# Side chains at the interface of a minibinder and an HPt domain-containing protein

The target was an HPt domain-containing protein, with this sequence: MARRDLSGAVEFSRLEDFTLNDALVIEEVLNLFQQQAQLWAPLLEASHEGWRDAAHTIKGAASGIGAMKLSELAHAAEHGDVEGAPTRLERLKTGLDEALMDVAAYLHELQLKSLKG

The starting minibinder had this sequence: SDEEDDDIEEEARRILAQAQPVERLIGNRLIQFLREIGEAPPEEAEEMEREFYSALKNLKSERHSEPFRRFLDVFEELAERRLRRYRRRHGLR

Backbone model:
């Protein structure tokens, strides 16, 4: 398996521990994370009424996959004031993009292993 | 008793339902793995128990939503009760 250090945004060893190394559960969790990002990322704009709820949801999803930097960014966005929201949400979106890249790479490696077995 | 343990599991599942979607998947896996330990032969259960407590310890050291943190606390109580019963059933320490 390729190492899980592409950007360092996601510590996949944490997810492996959390799921008791169950590859099927890992895949399901990461697919769900991608789906949550697709649903909620468009709302990460201060002009949208749901930006705080979207940050809250990303925070939980990030923690669940071991993306601790992303979770901290989401926490800061969720609990920050309206005046600073554009800046915090921009940082959150950048962190989300980095995590999504790591997730896609990890899933690709899992799928390659499935095909070889 | 088995009935008390089942009541605690039901409570844990209710709390888990309030957690974030990803957290719910992880919690469901933990519940299922605890059942797998209870069904495993003693020679396999010791390693499974070590993996289980390592996962639980690592999860509890992380920042999670409030419902998931509550789930982990209740679930840890359930796990200790179920594993103690398992060990008694099989004459283990």
């Amino acid at each position: 398996m390729a190492r899980r250090d592409l950007s360092g945004a996601v510590e996949f060893s944490r997810l492996e521990d959390f799921t008791l190394n169950d590859a099927l559960v890992i895949e399901e969790v990461l697919n769900l994370f991608q789906q949550q990002a697709q649903l909620w990322a468009p709302l990460l704009e201060a002009s949208h009424e749901g930006w705080r709820d979207a940050a809250h949801t990303i925070k939980g999803a990030a923690s669940g996959i071991g993306a601790m930097k992303l979770s901290e960014l989401a926490h800061a966005a969720e609990h920050g004031d309206v005046e600073g929201a554009p800046t915090r949400l921009e940082r959150l979106k950048t962190g989300l993009d980095e995590a999504l890249m790591d997730v896609a790479a990890y899933l690709h490696e899992l799928q390659l292993k499935s095909l070889k077995g | 008793s088995d009935e008390e343990d089942d009541d605690i599991e039901e409570e844990a599942r209710r709390i888990l339902a309030q957690a974030q979607p990803v957290e719910r998947l992880i919690g469901n896996r933990l519940i299922q793995f605890l059942r797998e330990i209870g069904e495993a032969p003693p020679e396999e259960a010791e390693e499974m128990e070590r993996e289980f407590y390592s996962a639980l310890k690592n999860l509890k050291s992380e920042r999670h939503s409030e419902p998931f943190r509550r789930f982990l606390d209740v679930f840890e109580e359930l796990a200790e009760r179920r594993l103690r019963r398992y060990r008694r059933r099989h004459g283990l320490r």

Every structure and every effect on binding described here came from computation, and none was measured in an experiment.

## Binder helix 2 beside target F18 and L20

The first candidate carried F33Y, in helix 2 of the binder, where the phenylalanine had rested against target L20. Predicted binding was essentially unchanged, and the starting design was retained. The tyrosine also lay against L20, and binder R29 gained a hydrogen bond to the backbone of target T19. The ring probably did the same job with or without a hydroxyl.

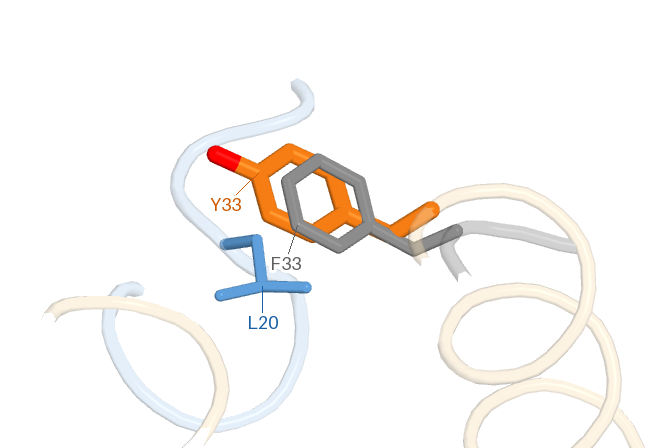
F33Y beside target L20, with the old side chain in gray, the new one in orange and the target in blue. Throughout, dashed lines are the polar contacts of just the one model drawn; the text counts only contacts that most of the models share.

In the same helix, I26Q replaced an isoleucine that had packed against target F18 and G64. The modelled interaction got much weaker. The candidate could not be placed reliably on the target, so its contacts were unknown. A plausible explanation was that a polar amide suited this nonpolar spot poorly, since burying an amide costs its hydrogen bonds to water.

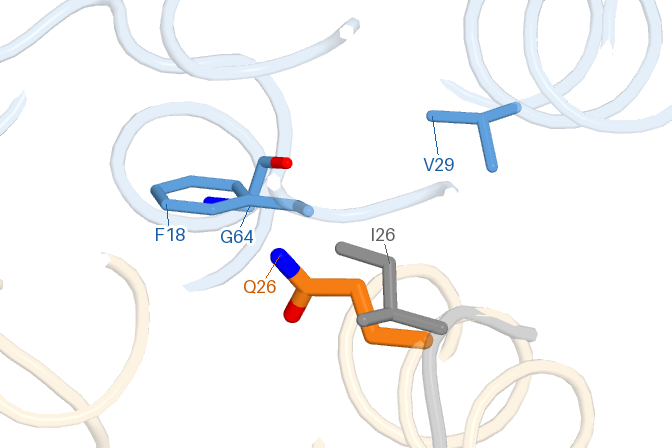
I26Q overlaid on the earlier design's pose, with target F18, V29 and G64.

## The binder loop near target R14

The substitution E62G removed the side chain of a binder loop residue that had contacted target R14 and F18 and formed a salt bridge with R14. Predicted affinity increased, and this became the best design so far. The glycine only grazed target R14, S63 and M68, but binder N58 gained a backbone hydrogen bond to R14 and packing against F18, while binder R29 bonded to the backbone of target T19. A smaller, more flexible residue may have let its neighbours settle closer, outweighing the lost salt bridge.

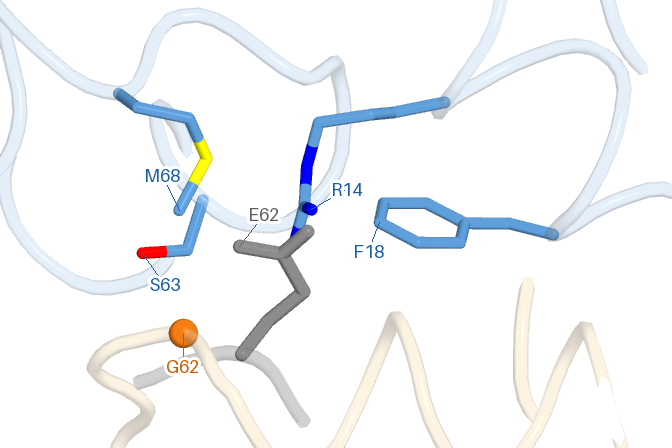
E62G with target R14, F18, S63 and M68.

## Around target L20

With E62G in place, F33L exchanged the binder's ring against target L20 for a branched aliphatic side chain. The modelled interface deteriorated sharply. Leucine still reached L20, and some new packing appeared elsewhere, but binder V22 lost contact with target G64, binder R29 stopped packing against target D22, and binder N58 lost its hydrogen bond to target D17. Hydrophobicity alone was apparently not enough at this position.

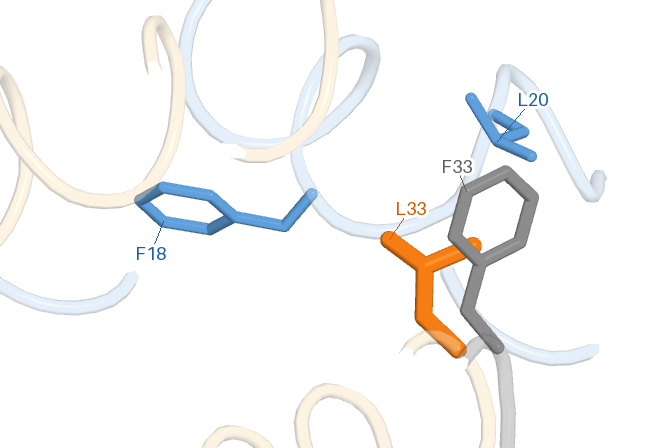
Binder substitution F33L with target F18 and L20.

The next candidate made the same chemical exchange in helix 3, F52L, where the phenylalanine had only brushed target L20. Predicted binding was stronger, and F52L was carried forward with E62G. The leucine had equally little contact with L20, but binder I26 gained packing against target G64, and binder R29 against L20. The benefit was probably indirect, perhaps through a change in how the binder's helices fitted together.

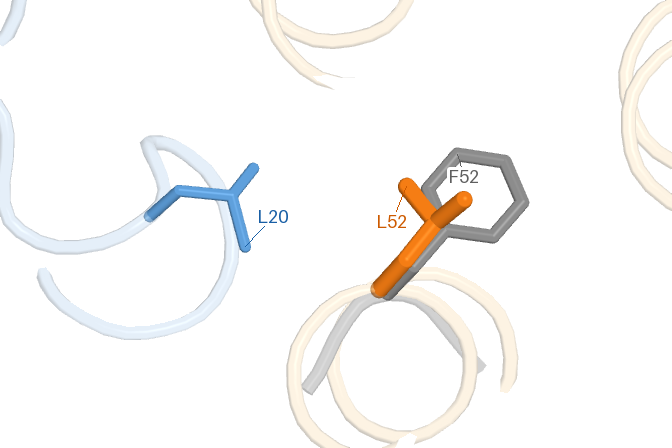
F52L next to target L20.

## The start of binder helix 2

V22G stripped the side chain from a binder valine that had sat against target L32 and G64. Relative to the best design so far, predicted affinity decreased. Glycine made only marginal contact with target V29 and L32. Binder L25 also lost its packing on L32, and binder R29 its contacts with target T19, although binder A55 picked up target F18. The likely costs were an unfilled hydrophobic space and glycine's poor support of a helix.

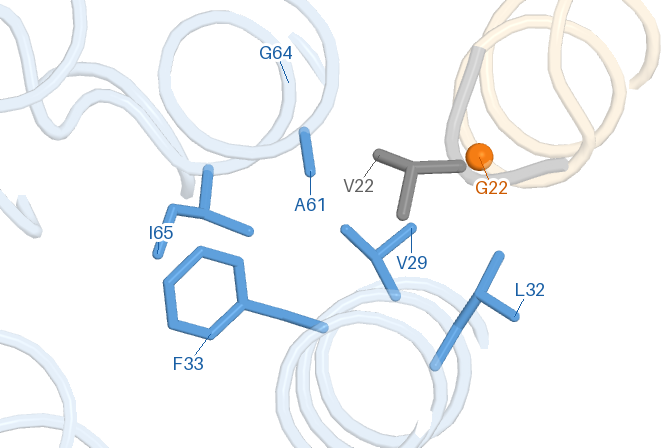
V22G among target V29, L32, F33, A61, G64 and I65.

In the loop just before this helix, Q20N shortened a glutamine that had lain against target T57 and hydrogen-bonded to the backbone of target T57 and A61. The result was a far weaker modelled interaction. Asparagine made neither bond and merely skimmed target G60, while binder R29 and A55 lost contacts as well. The amide was the same, so the missing methylene probably left it short of its partners.

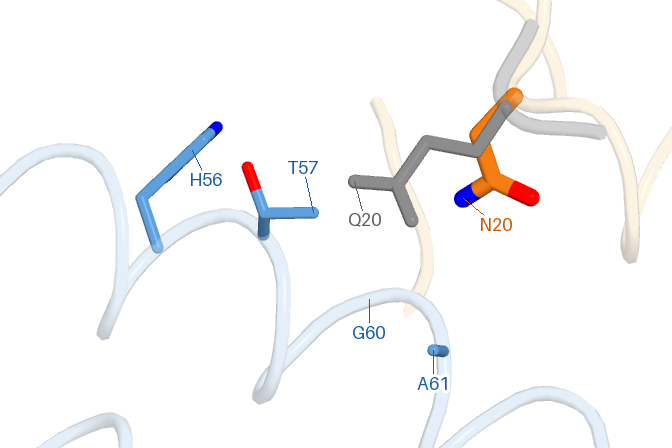
Q20N with target H56, T57, G60 and A61.

## Binder position 33 and target L20

F33R put a long, positively charged side chain where the binder's phenylalanine had met target L20. Predicted binding was weaker. Arginine still leaned on L20, but binder R29 lost its hydrogen bond to target T19, and binder A55 came away from target D17 and L20. A flexible chain may have supported this region less well than a rigid ring.

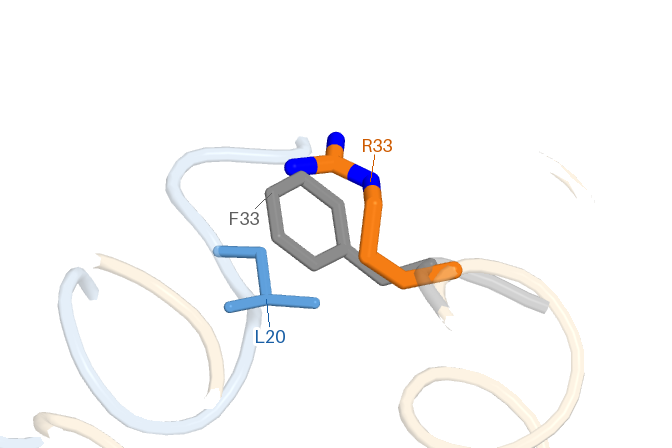
Binder substitution F33R beside target L20.

Another candidate, F33V, replaced the same ring on target L20 with a small, beta-branched side chain. The modelled interface deteriorated. Valine kept the contact, yet binder R29 and A55 both lost their packing against L20, and A55 also left target D17 while gaining target F18. Every residue tried here touched L20, but only tyrosine matched phenylalanine, which suggested a preference for an aromatic ring. The contacts did not clearly explain why leucine fared worst.

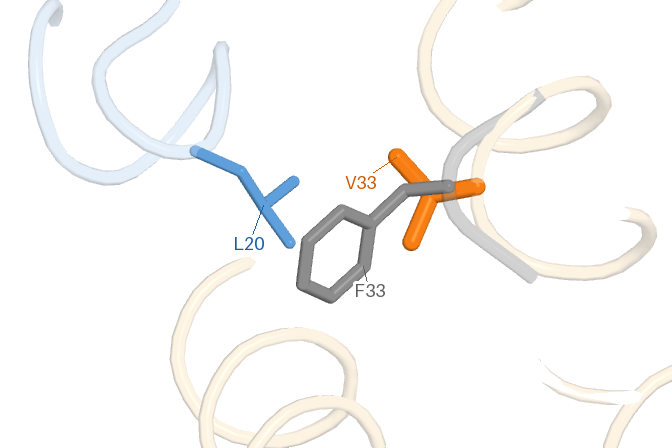
Binder substitution F33V beside target L20.

## The patch between target L32 and G64

V22I added a methylene to the binder valine that had contacted target L32 and G64. The modelled interaction got stronger, and V22I joined E62G and F52L in the best design so far. Isoleucine kept both contacts and also reached target F33 and A61. Taken with the glycine result, this pointed to a hydrophobic recess that valine had only partly filled.

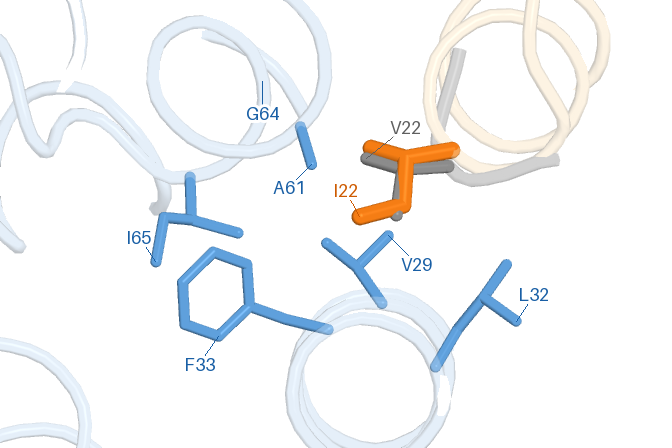
V22I among target V29, L32, F33, A61, G64 and I65.

## Binder helix 3 along target D17, F18 and L20

E51Q neutralized a binder glutamate that had been in glancing contact with target D17 and L20. Predicted affinity stayed about the same, and the substitution was not kept. Glutamine remained at the fringe, just touching L20. Removing a negative charge near an aspartate can relieve repulsion, but this position was probably too peripheral for that to matter.

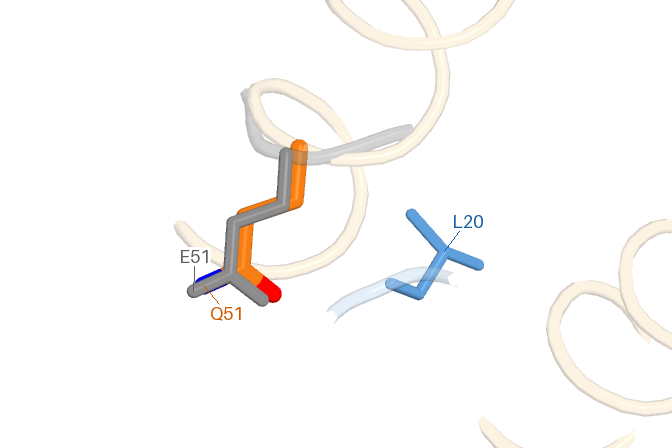
E51Q near target L20.

Further along helix 3, L59E placed a carboxylate where leucine had packed against target F18. There was a large decrease in predicted affinity. Glutamate still lay against F18, so the contacts alone did not explain the result. The likely problem was chemical: a charged group pressed against a phenyl ring gives up water without gaining a compensating partner.

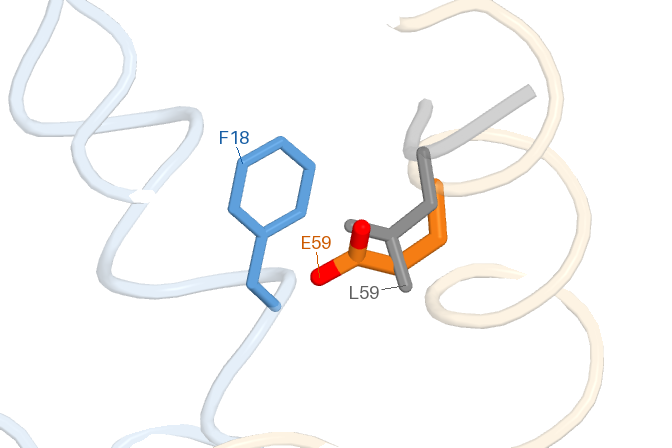
L59E beside target F18.

A55M lengthened a binder alanine that had nestled against target F18 and L20 and made a backbone hydrogen bond to target D17. Predicted binding was much weaker. Methionine packed against D17, F18 and L20, but the backbone bond disappeared, as did the hydrogen bond from binder S54 to D17 and the packing of binder R29 against target D22 and V25. The extra bulk probably wedged apart surfaces that alanine had allowed to meet.

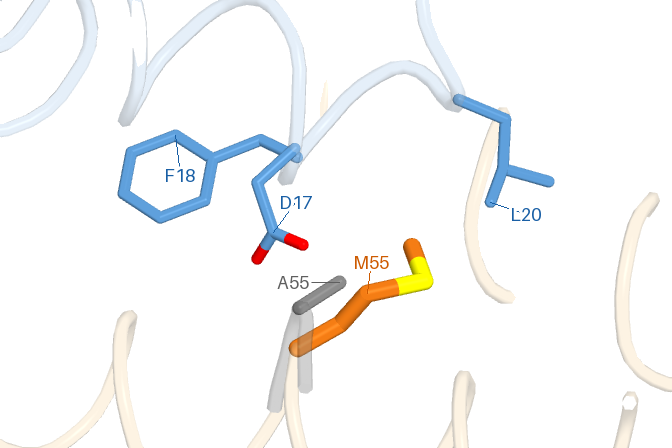
A55M with target D17, F18 and L20.

## The middle of binder helix 2

R29Y replaced a binder arginine that had formed a salt bridge with target D22, hydrogen-bonded to the backbone of target T19, and lain along target T19, L20, D22 and V25. The modelled interface deteriorated greatly. No trustworthy arrangement of the complex emerged, so the tyrosine's contacts could not be described. Presumably a neutral ring could not reproduce arginine's combination of reach, positive charge and hydrogen-bond donors.

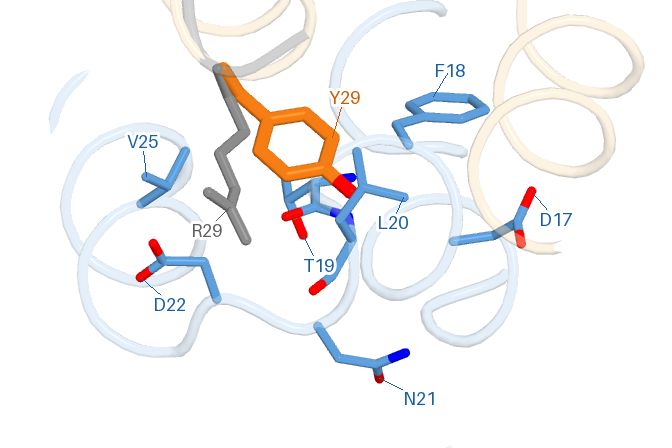
R29Y overlaid on the earlier design's pose, with target D17, F18, T19, L20, N21, D22 and V25.

At the neighbouring position, L30F enlarged a leucine that had only lightly touched target F18 and L20. The modelled interaction got weaker. Phenylalanine did pack against both, but binder S54 and A55 lost their hydrogen bonds to target D17, and binder N58 lost contact with F18. The ring seemed to gain its own contacts at the expense of those made by helix 3.

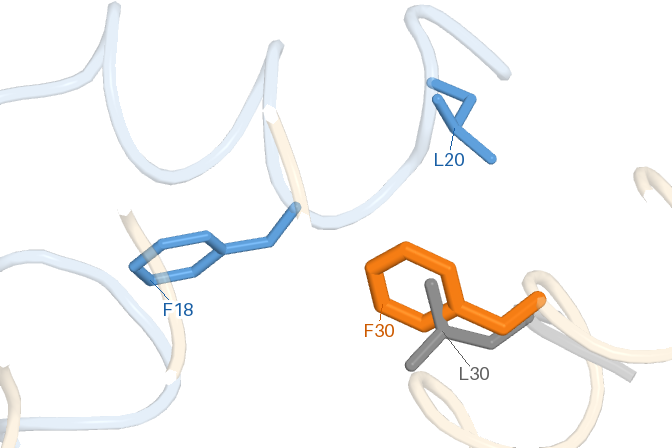
L30F with target F18 and L20.

## The binder loop facing target A61

Q20K introduced a lysine in place of the binder glutamine, which in the best design so far hydrogen-bonded to the backbone of target A61. Predicted affinity decreased. Lysine lacked that bond and scarcely reached target T57, and binder A55 lost its packing against target L20. Together with the asparagine result, this suggested that the site favored both glutamine's length and its amide.

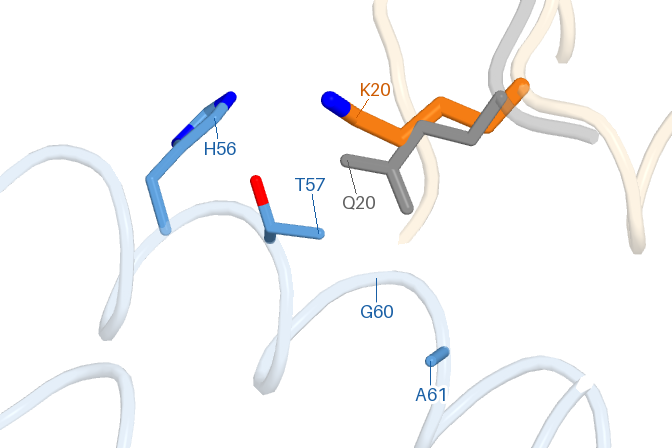
Q20K with target H56, T57, G60 and A61.

## The whole interface

The best design overall combined V22I, F52L and E62G. Its predicted binding was far stronger than that of the starting design, and its interface was modelled with confidence.

Its sequence was: SDEEDDDIEEEARRILAQAQPIERLIGNRLIQFLREIGEAPPEEAEEMERELYSALKNLKSGRHSEPFRRFLDVFEELAERRLRRYRRRHGLR

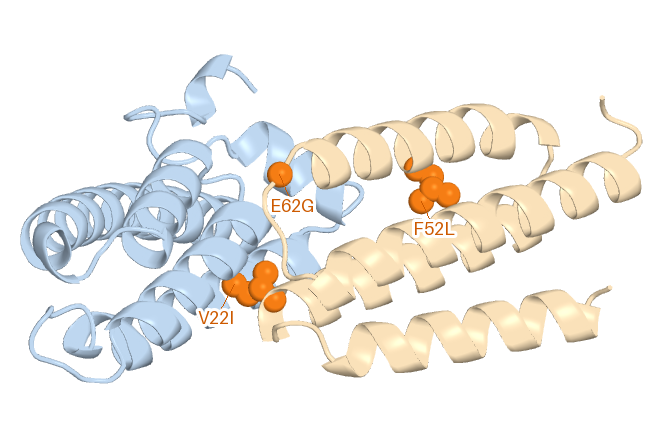
The whole final complex, with the target in pale blue, the binder in pale orange and the side chains that differ from the start as orange spheres.

The predictions favored a binder that covered two hydrophobic areas of the target. The recess formed by target L32, F33, A61 and G64 was best filled by isoleucine at binder position 22, with binder P21 and L25 packing nearby. Around target F18 and L20, the preferred binder residues were nonpolar I26 and L59, an aromatic ring at position 33 and a small alanine at position 55.

Polar contacts bordered this packing. The predictions favored binder Q20 for reaching the target backbone and binder R29 for engaging target T19 and D22. In the final model, binder S54, A55 and N58 also bonded to target D17, and binder R63 formed a salt bridge with target E72, although S54, N58 and R63 were never varied. Leucine at binder position 52 and glycine at 62 were preferred despite making little contact themselves.

The changes to avoid, according to the predictions, were polar or charged groups against target F18, extra bulk at binder positions 30 and 55, and loss of the side chain at 22 or the ring at 33. Added packing went with stronger predicted binding when it left the neighbouring hydrogen bonds intact.